The starting design is a 63-residue minibinder of three helices, set against NHP2-like protein 1 from Andropogoneae. It lies along one of the target's helices and reaches across to a loop near the target's N-terminus.

Target sequence: MESVVNPKAYPLADAQLTMGILDIIQQAANYKQLKKGANEATKTLNRGISEFVVMAADTEPLEILLHLPLLAEDKNVPYVFVPSKQALGRACGVTRPVIACSVTSNEGSQLKLQIQGLKDSIEKLLI

Starting design: DWLEELVRRLVRKGKIDALRRILRRSRDLLREIRQEYPGDRGEERSYEIRVLIRTIEKVLAEQ

Here is the predicted structure of the unmutated complex.
Amino acid sequence: MESVVNPKAYPLADAQLTMGILDIIQQAANYKQLKKGANEATKTLNRGISEFVVMAADTEPLEILLHLPLLAEDKNVPYVFVPSKQALGRACGVTRPVIACSVTSNEGSQLKLQIQGLKDSIEKLLI
Amino acid sequence: DWLEELVRRLVRKGKIDALRRILRRSRDLLREIRQEYPGDRGEERSYEIRVLIRTIEKVLAEQ
């Protein structure tokens, strides 16, 4: 009997999904469809403009993020952890670590199909 | 309390499995904190997670 899930973070994206998530975050930053930070992610969820939320599994203390899964479930928004806050920060276009971010809705976005594909992949982890 | 309201809303929406997953993760994290930080230091560091655990347990027990 073994656990395949790190007890600090669920769901945790595998390496392949992580690369796709970080790529779309970099593109979302360029299209101004990204809000960085746990407080900003919370605001996007409350406003109903979040497509999905990404968090870093190596956040210390991790408990500062644990309201985000609850809120995302309440709003029916997919959420996922990636392993590294340093990698997430680089994808967001900053030189500091980022512990959470939110990819936001834009009806005219060139990213619409790519975002939907990632949402579908993330939703499969949450089943 | 905003946390309790949120948990009750999730129950009303039928998201019991999500709450149980979050509860299990929170309990695992608490165990880890207590192993790494024995005594008063661990209790201080784990306060927020303990509040979360108690809130979910309380609301689920009412079901």

All structures and verdicts on binding here are computed, and none has been measured.

The binder's Leu6, Leu10, Ile22, Leu29, Ile49 and Leu52 cover a nonpolar strip that includes the target's Leu62, Leu66, Pro69 and Leu70. At one end, the binder's Arg9, Lys13, Lys15 and Arg21 form salt bridges with the target's Glu73 and Asp74. The binder's second helix also runs past the target's loop from Pro7 to Tyr10. Each design below is made from the best so far, called the baseline, and is compared with it.

D17R, in the second helix, comes out behind in the prediction. The binder's Asp17 has no steady contact with the target, and the arginine variant cannot be placed with confidence. Reversing a charge in an arginine-rich helix may unsettle the binder itself, but the contacts offer no explanation.

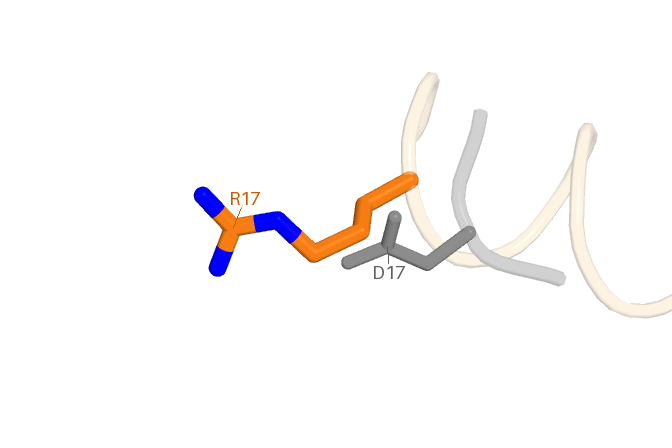
D17R laid onto the baseline pose, with no target residue near enough to draw; close-ups show the old side chain in gray, the new in orange and target residues in blue. Dashes in these pictures mark polar contacts in a single prediction; the text goes by what most predictions agree on, which may be fewer bonds.

W2F leaves the prediction about level. Trp2, at the start of the first helix, rests against the target's His67, whereas the smaller phenylalanine finds no lasting partner. The binder's Asp28 also leaves the target's Pro7. Both contacts appear dispensable, and the baseline stands.

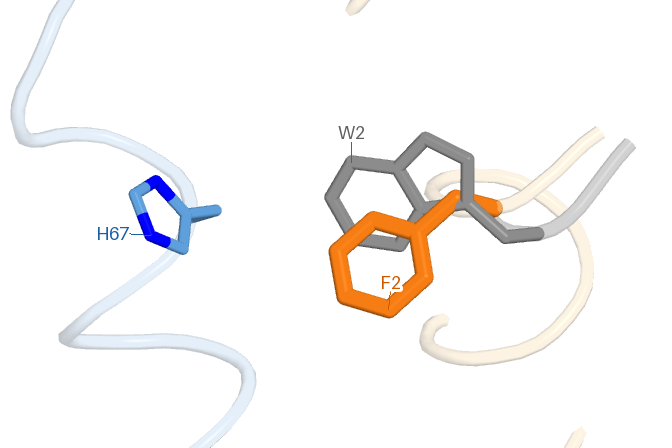
W2F beside the target's His67.

With K15P/I49W, the binder is less likely to bind, by the model, and has no reliable pose. Lys15, in the loop after the first helix, pairs with the target's Glu73 and hydrogen-bonds to its backbone and to Asn76, none of which a proline side chain can do. Ile49, in the third helix, lies against the target's Glu63 and Leu66, where tryptophan may be too bulky. Either substitution could be responsible.

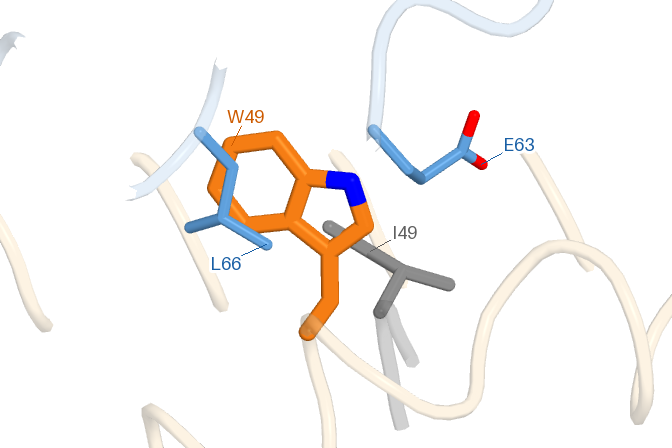
I49W with the target's Glu63 and Leu66.

R25F comes out far ahead in the prediction. Arg25, midway along the second helix, packs only against the target's Tyr10. Phenylalanine reaches the target's Lys8, Ala9, Leu62, Leu66 and Phe81, spanning loop, helix and strand. A flat, nonpolar ring probably suits this largely hydrophobic pocket better than a charged group that is costly to strip of water. Although the binder's Leu6 loses touch with the target's Leu71, this design becomes the baseline.

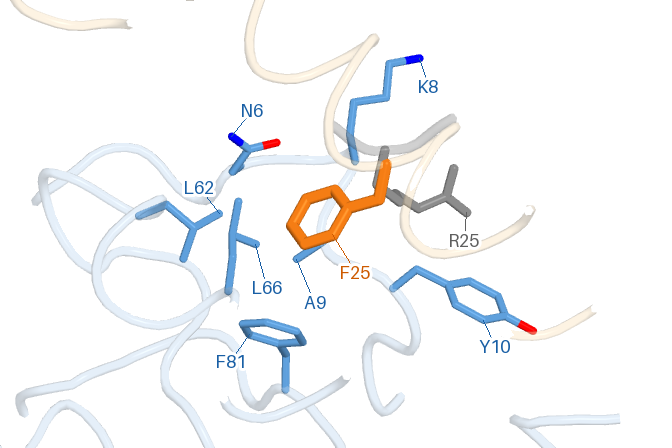
R25F among the target's Asn6, Lys8, Ala9, Tyr10, Leu62, Leu66 and Phe81.

R21W falls far behind in the prediction. One turn from Phe25, the binder's Arg21 lies on the target's Tyr10, pairs with Glu73 and donates a hydrogen bond to the backbone of Leu126. Tryptophan packs against Tyr10 and Ile127 but makes neither polar link. This site seems to need a long hydrogen-bond donor more than added nonpolar surface.

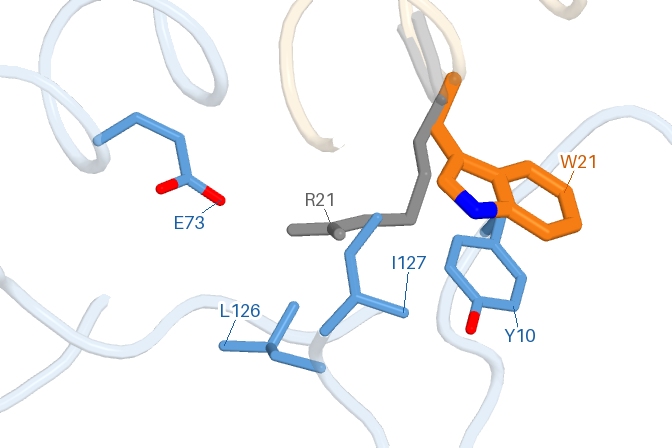
R21W with the target's Tyr10, Glu73, Leu126 and Ile127.

The model rates I49N less likely to bind. Both isoleucine and asparagine touch the target's Glu63, so the contacts do little to explain the loss. Asparagine is more polar and less favorable in a helix, which may weaken the third helix beside the target's nonpolar strip.

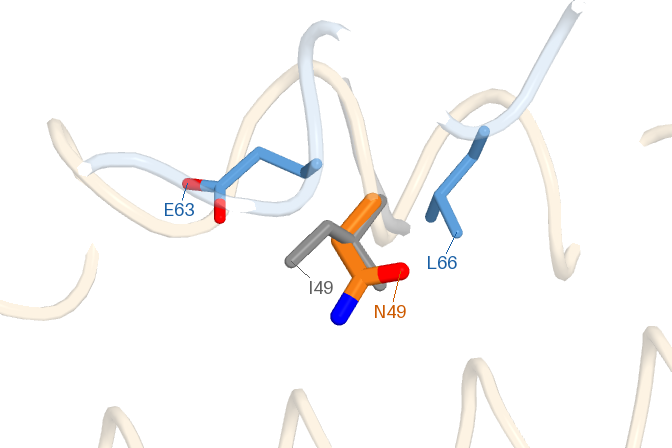
I49N near the target's Glu63 and Leu66.

R9H/K13Y, in the first helix, comes out far behind in the prediction. Arg9 and Lys13 each form a salt bridge with the target's Asp74, and Lys13 also hydrogen-bonds to its backbone. Histidine still touches Asp74 and hydrogen-bonds to it, while tyrosine makes no steady contact. Removing both positive partners of this carboxylate is the likely cost.

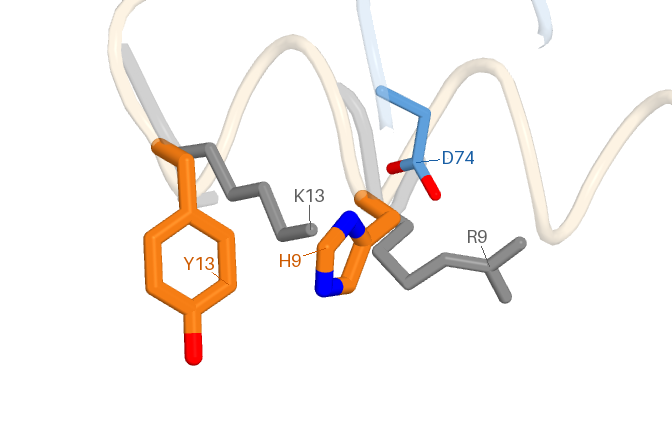
R9H/K13Y around the target's Asp74.

F25L/E32R, in the second helix, makes little difference to the prediction. Leucine gives up the ring's pocket contacts and touches only the target's Pro7. Meanwhile, Glu32, which merely grazes the target's N-terminal loop, becomes an arginine lying along Val5, Asn6 and Pro7. The new loop contacts may offset the vacated pocket, though the two effects cannot be separated. Neither substitution is kept.

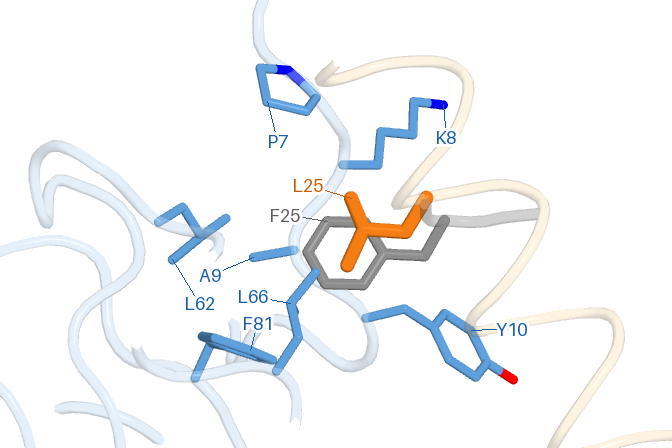
F25L with the target's Pro7, Lys8, Ala9, Tyr10, Leu62, Leu66 and Phe81.

R9H on its own comes out behind in the prediction. The salt bridge and packing against the target's Asp74 give way to a hydrogen bond, as might be expected of a shorter, mostly neutral side chain. The binder's Leu10 also loses the target's Leu70, and Phe25 loses Phe81. The setback is smaller than with R9H/K13Y, suggesting that replacing Lys13 adds a cost of its own.

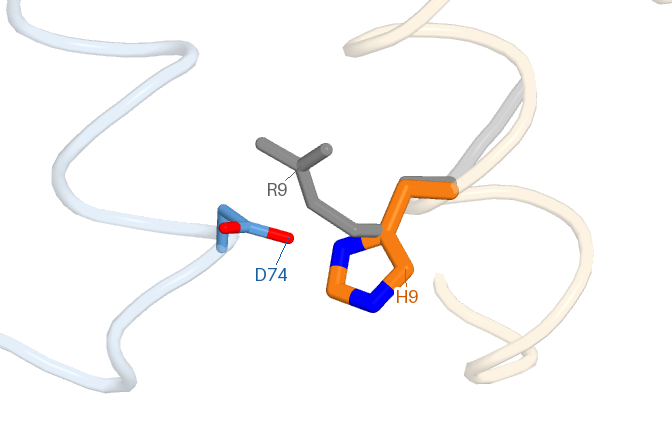
R9H beside the target's Asp74.

W2L is about as likely to bind as the baseline, by the model. The binder's Trp2 now only brushes the target's His67, and leucine has no steady contact. As with phenylalanine, little seems to depend on this position, and tryptophan stays.

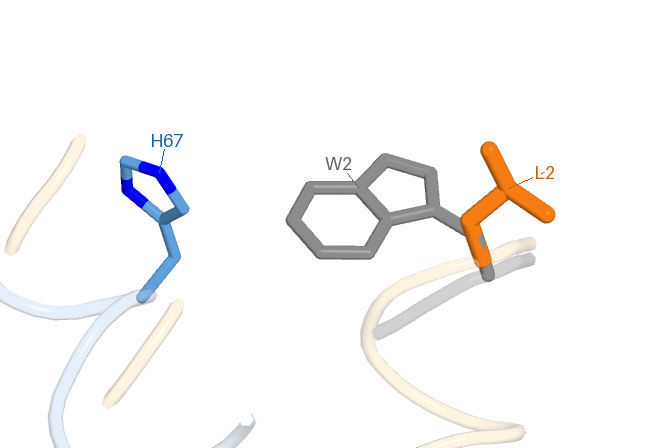
W2L near the target's His67.

F25L/S26R ends up behind in the prediction. Leucine again misses the pocket, touching the target's Pro7 and Tyr10. Arginine lies against the target's Leu66, which Ser26 hardly reaches, but the binder's Ile22, Leu29 and Leu52 lose Pro69, Leu62 and Leu66, respectively. Leu29 picks up the target's Lys8 instead. Together, the substitutions appear to loosen the binder's hold on the nonpolar strip.

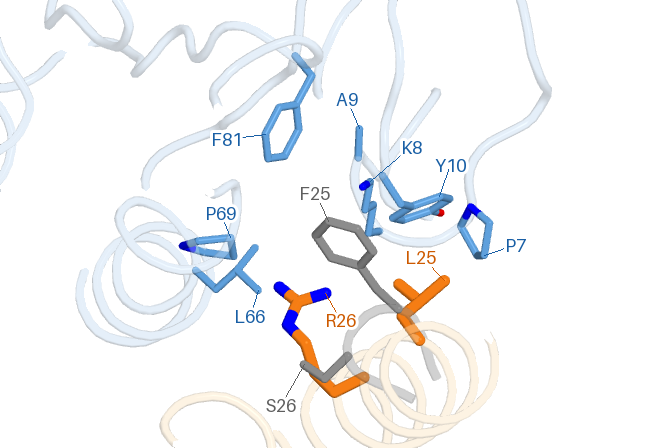
F25L/S26R with the target's Pro7, Lys8, Ala9, Tyr10, Leu66, Pro69 and Phe81.

I22W makes binding far less likely, by the model. Ile22, in the second helix, fits against the target's Pro69 and Leu70, while tryptophan shifts to Leu66 and Leu70. The binder's Leu6 regains the target's Leu71, but Phe25 loses Leu62 and Phe81, and Leu29 also loses Leu62. The large ring probably props the helix away from the pocket.

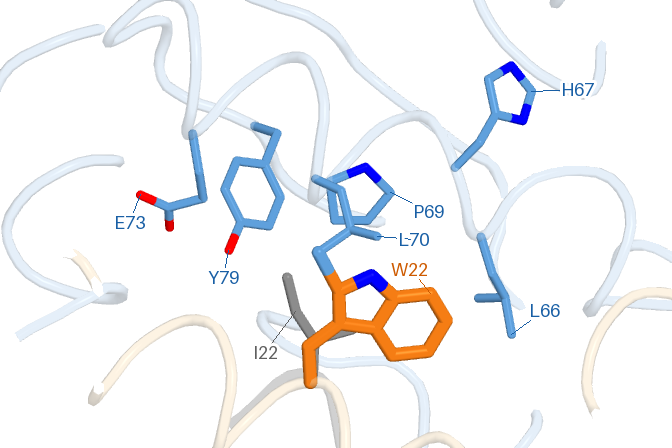
I22W among the target's Leu66, His67, Pro69, Leu70, Glu73 and Tyr79.

L10I/E36R comes out ahead in the prediction. In the first helix, isoleucine keeps leucine's contacts with the target's Leu70 and Asp74 but drops Glu73. At the end of the second helix, Glu36 has no steady partner, whereas arginine forms a salt bridge with the target's Glu60. The binder's Leu6 recovers the target's Leu71, and Arg21 loses its bridge to Glu73. Better charge matching is a plausible reason for the gain, but neither substitution is tested alone. Both enter the baseline.

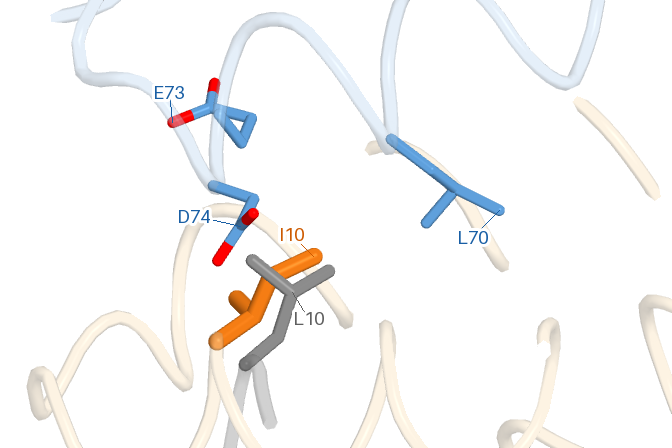
L10I with the target's Leu70, Glu73 and Asp74.

F25M lands far behind in the prediction. The baseline's ring sits between the target's N-terminal loop and Leu62, Leu66 and Phe81, while the methionine variant yields no dependable pose. Methionine is hydrophobic too, so the pocket may reward the ring's breadth and rigidity as well.

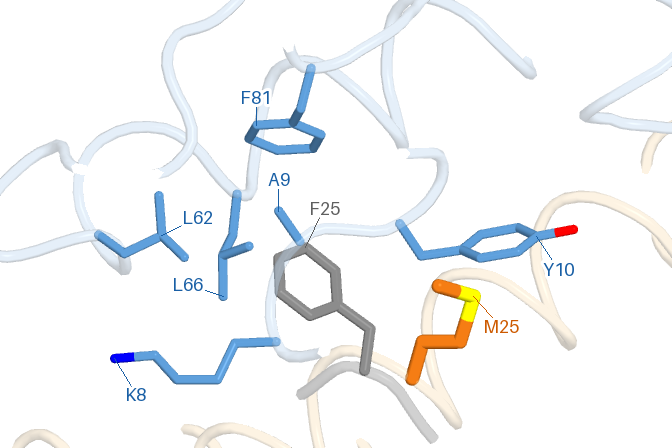
F25M laid onto the baseline pose, with the target's Lys8, Ala9, Tyr10, Leu62, Leu66 and Phe81.

I10M/I33S is less likely to bind, by the model. Methionine adds the target's Glu73 to the Leu70 and Asp74 contacts, and binder position 33 only skims Glu63 with either side chain. Nearby contacts are reshuffled, with the salt bridge to Glu73 passing from the binder's Lys15 to Arg21. No clear cause emerges, although serine may support the second helix less well than isoleucine.

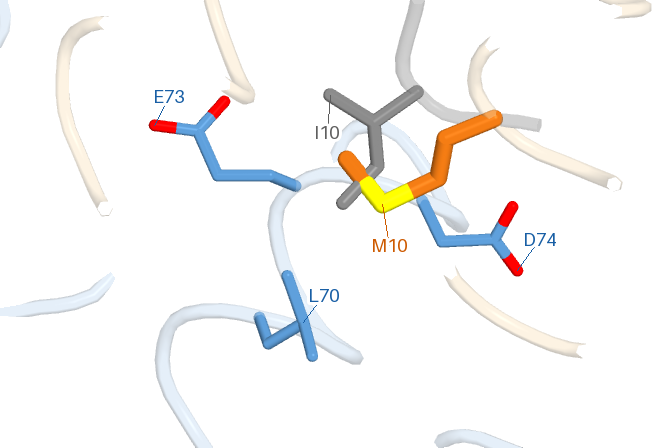
I10M with the target's Leu70, Glu73 and Asp74.

S26N moves ahead in the prediction. Serine and asparagine both make only glancing contact with the target's Leu66, so direct contacts do not account for the gain. Elsewhere, the binder's Arg21 gains a hydrogen bond to the target's Tyr10, Lys13 loses its salt bridge to Asp74, and Leu29 and Leu52 lose Glu63 and Leu70, respectively. A small change in seating may be involved. Asn26 joins the baseline.

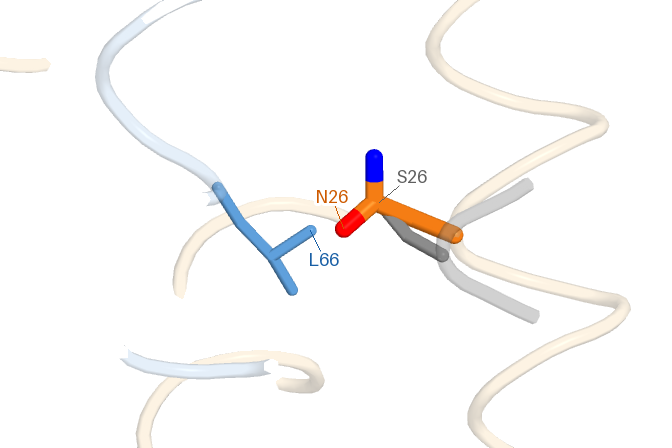
S26N beside the target's Leu66.

F25M, made on this new baseline, comes out behind in the prediction. Methionine retains the target's Ala9 and Tyr10 but loses Lys8, Leu62, Leu66 and Phe81. The binder's Leu29 also leaves Leu62, though Leu52 regains Leu70. The flexible chain seems to stay by the loop, leaving the rest of the pocket unfilled.

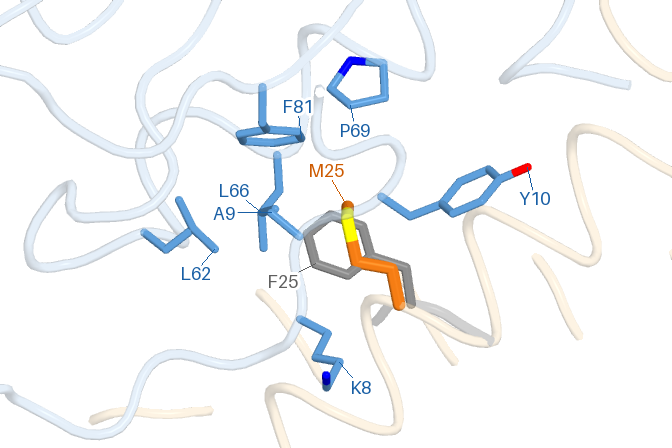
F25M with the target's Lys8, Ala9, Tyr10, Leu62, Leu66, Pro69 and Phe81.

With R9K/L19F, binding is far less likely, by the model. Lysine keeps the salt bridge to the target's Asp74 but loses arginine's packing there, and both sit near the like-charged Lys75. In the second helix, phenylalanine presses on the target's Leu70, which Leu19 scarcely meets. The binder's Lys13 and Arg21 recover their salt bridges, but Arg21 loses its hydrogen bond to Tyr10. Poorer fit may outweigh the added charge pairs, and either substitution could be the cause.

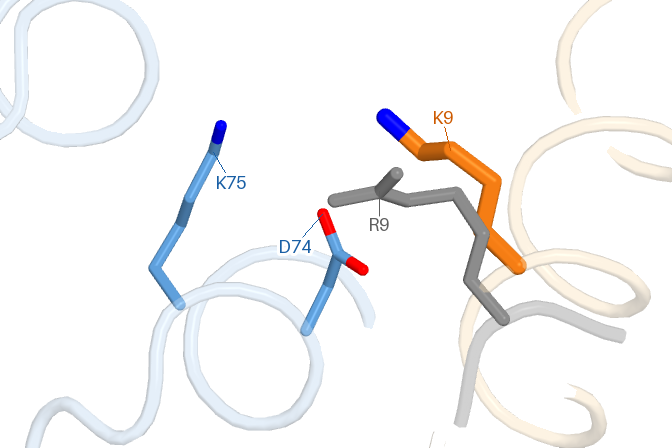
R9K with the target's Asp74 and Lys75.

The best design overall carries L10I/R25F/S26N/E36R. It comes out far ahead of the starting design in the prediction, with a confidently modelled interface.

Final design: DWLEELVRRIVRKGKIDALRRILRFNRDLLREIRQRYPGDRGEERSYEIRVLIRTIEKVLAEQ

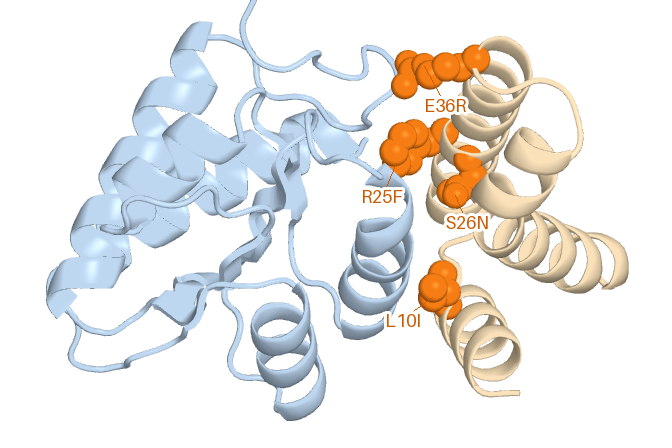
The final complex, with the target in pale blue, the binder in pale orange and the side chains that differ from the start as orange spheres.

For this target, the predictions favor a phenylalanine at binder position 25, filling the pocket between the target's Lys8, Ala9, Tyr10, Leu62, Leu66 and Phe81. Arginine and methionine do worse there, and leucine holds level only in company with E32R. Around the ring, aliphatic side chains at binder positions 6, 10, 22, 29, 49 and 52 cover the target's leucine-rich helix. Tryptophan at 22 and asparagine at 49 are disfavored, while position 2 is tolerant.

At the edges, the predictions favor long, positively charged side chains: the binder's Arg9, Lys13 and Lys15 facing the target's Glu73 and Asp74, and Arg21 hydrogen-bonding to Tyr10 and the Leu126 backbone. Histidine at 9 and tryptophan at 21 are best avoided, as is arginine at 17. Positive charge also seems to suit the target's Glu60 and Glu63, although in the final model their partner is the binder's Arg45 rather than Arg36. Asparagine is preferred to serine at binder position 26, for reasons the contacts leave open.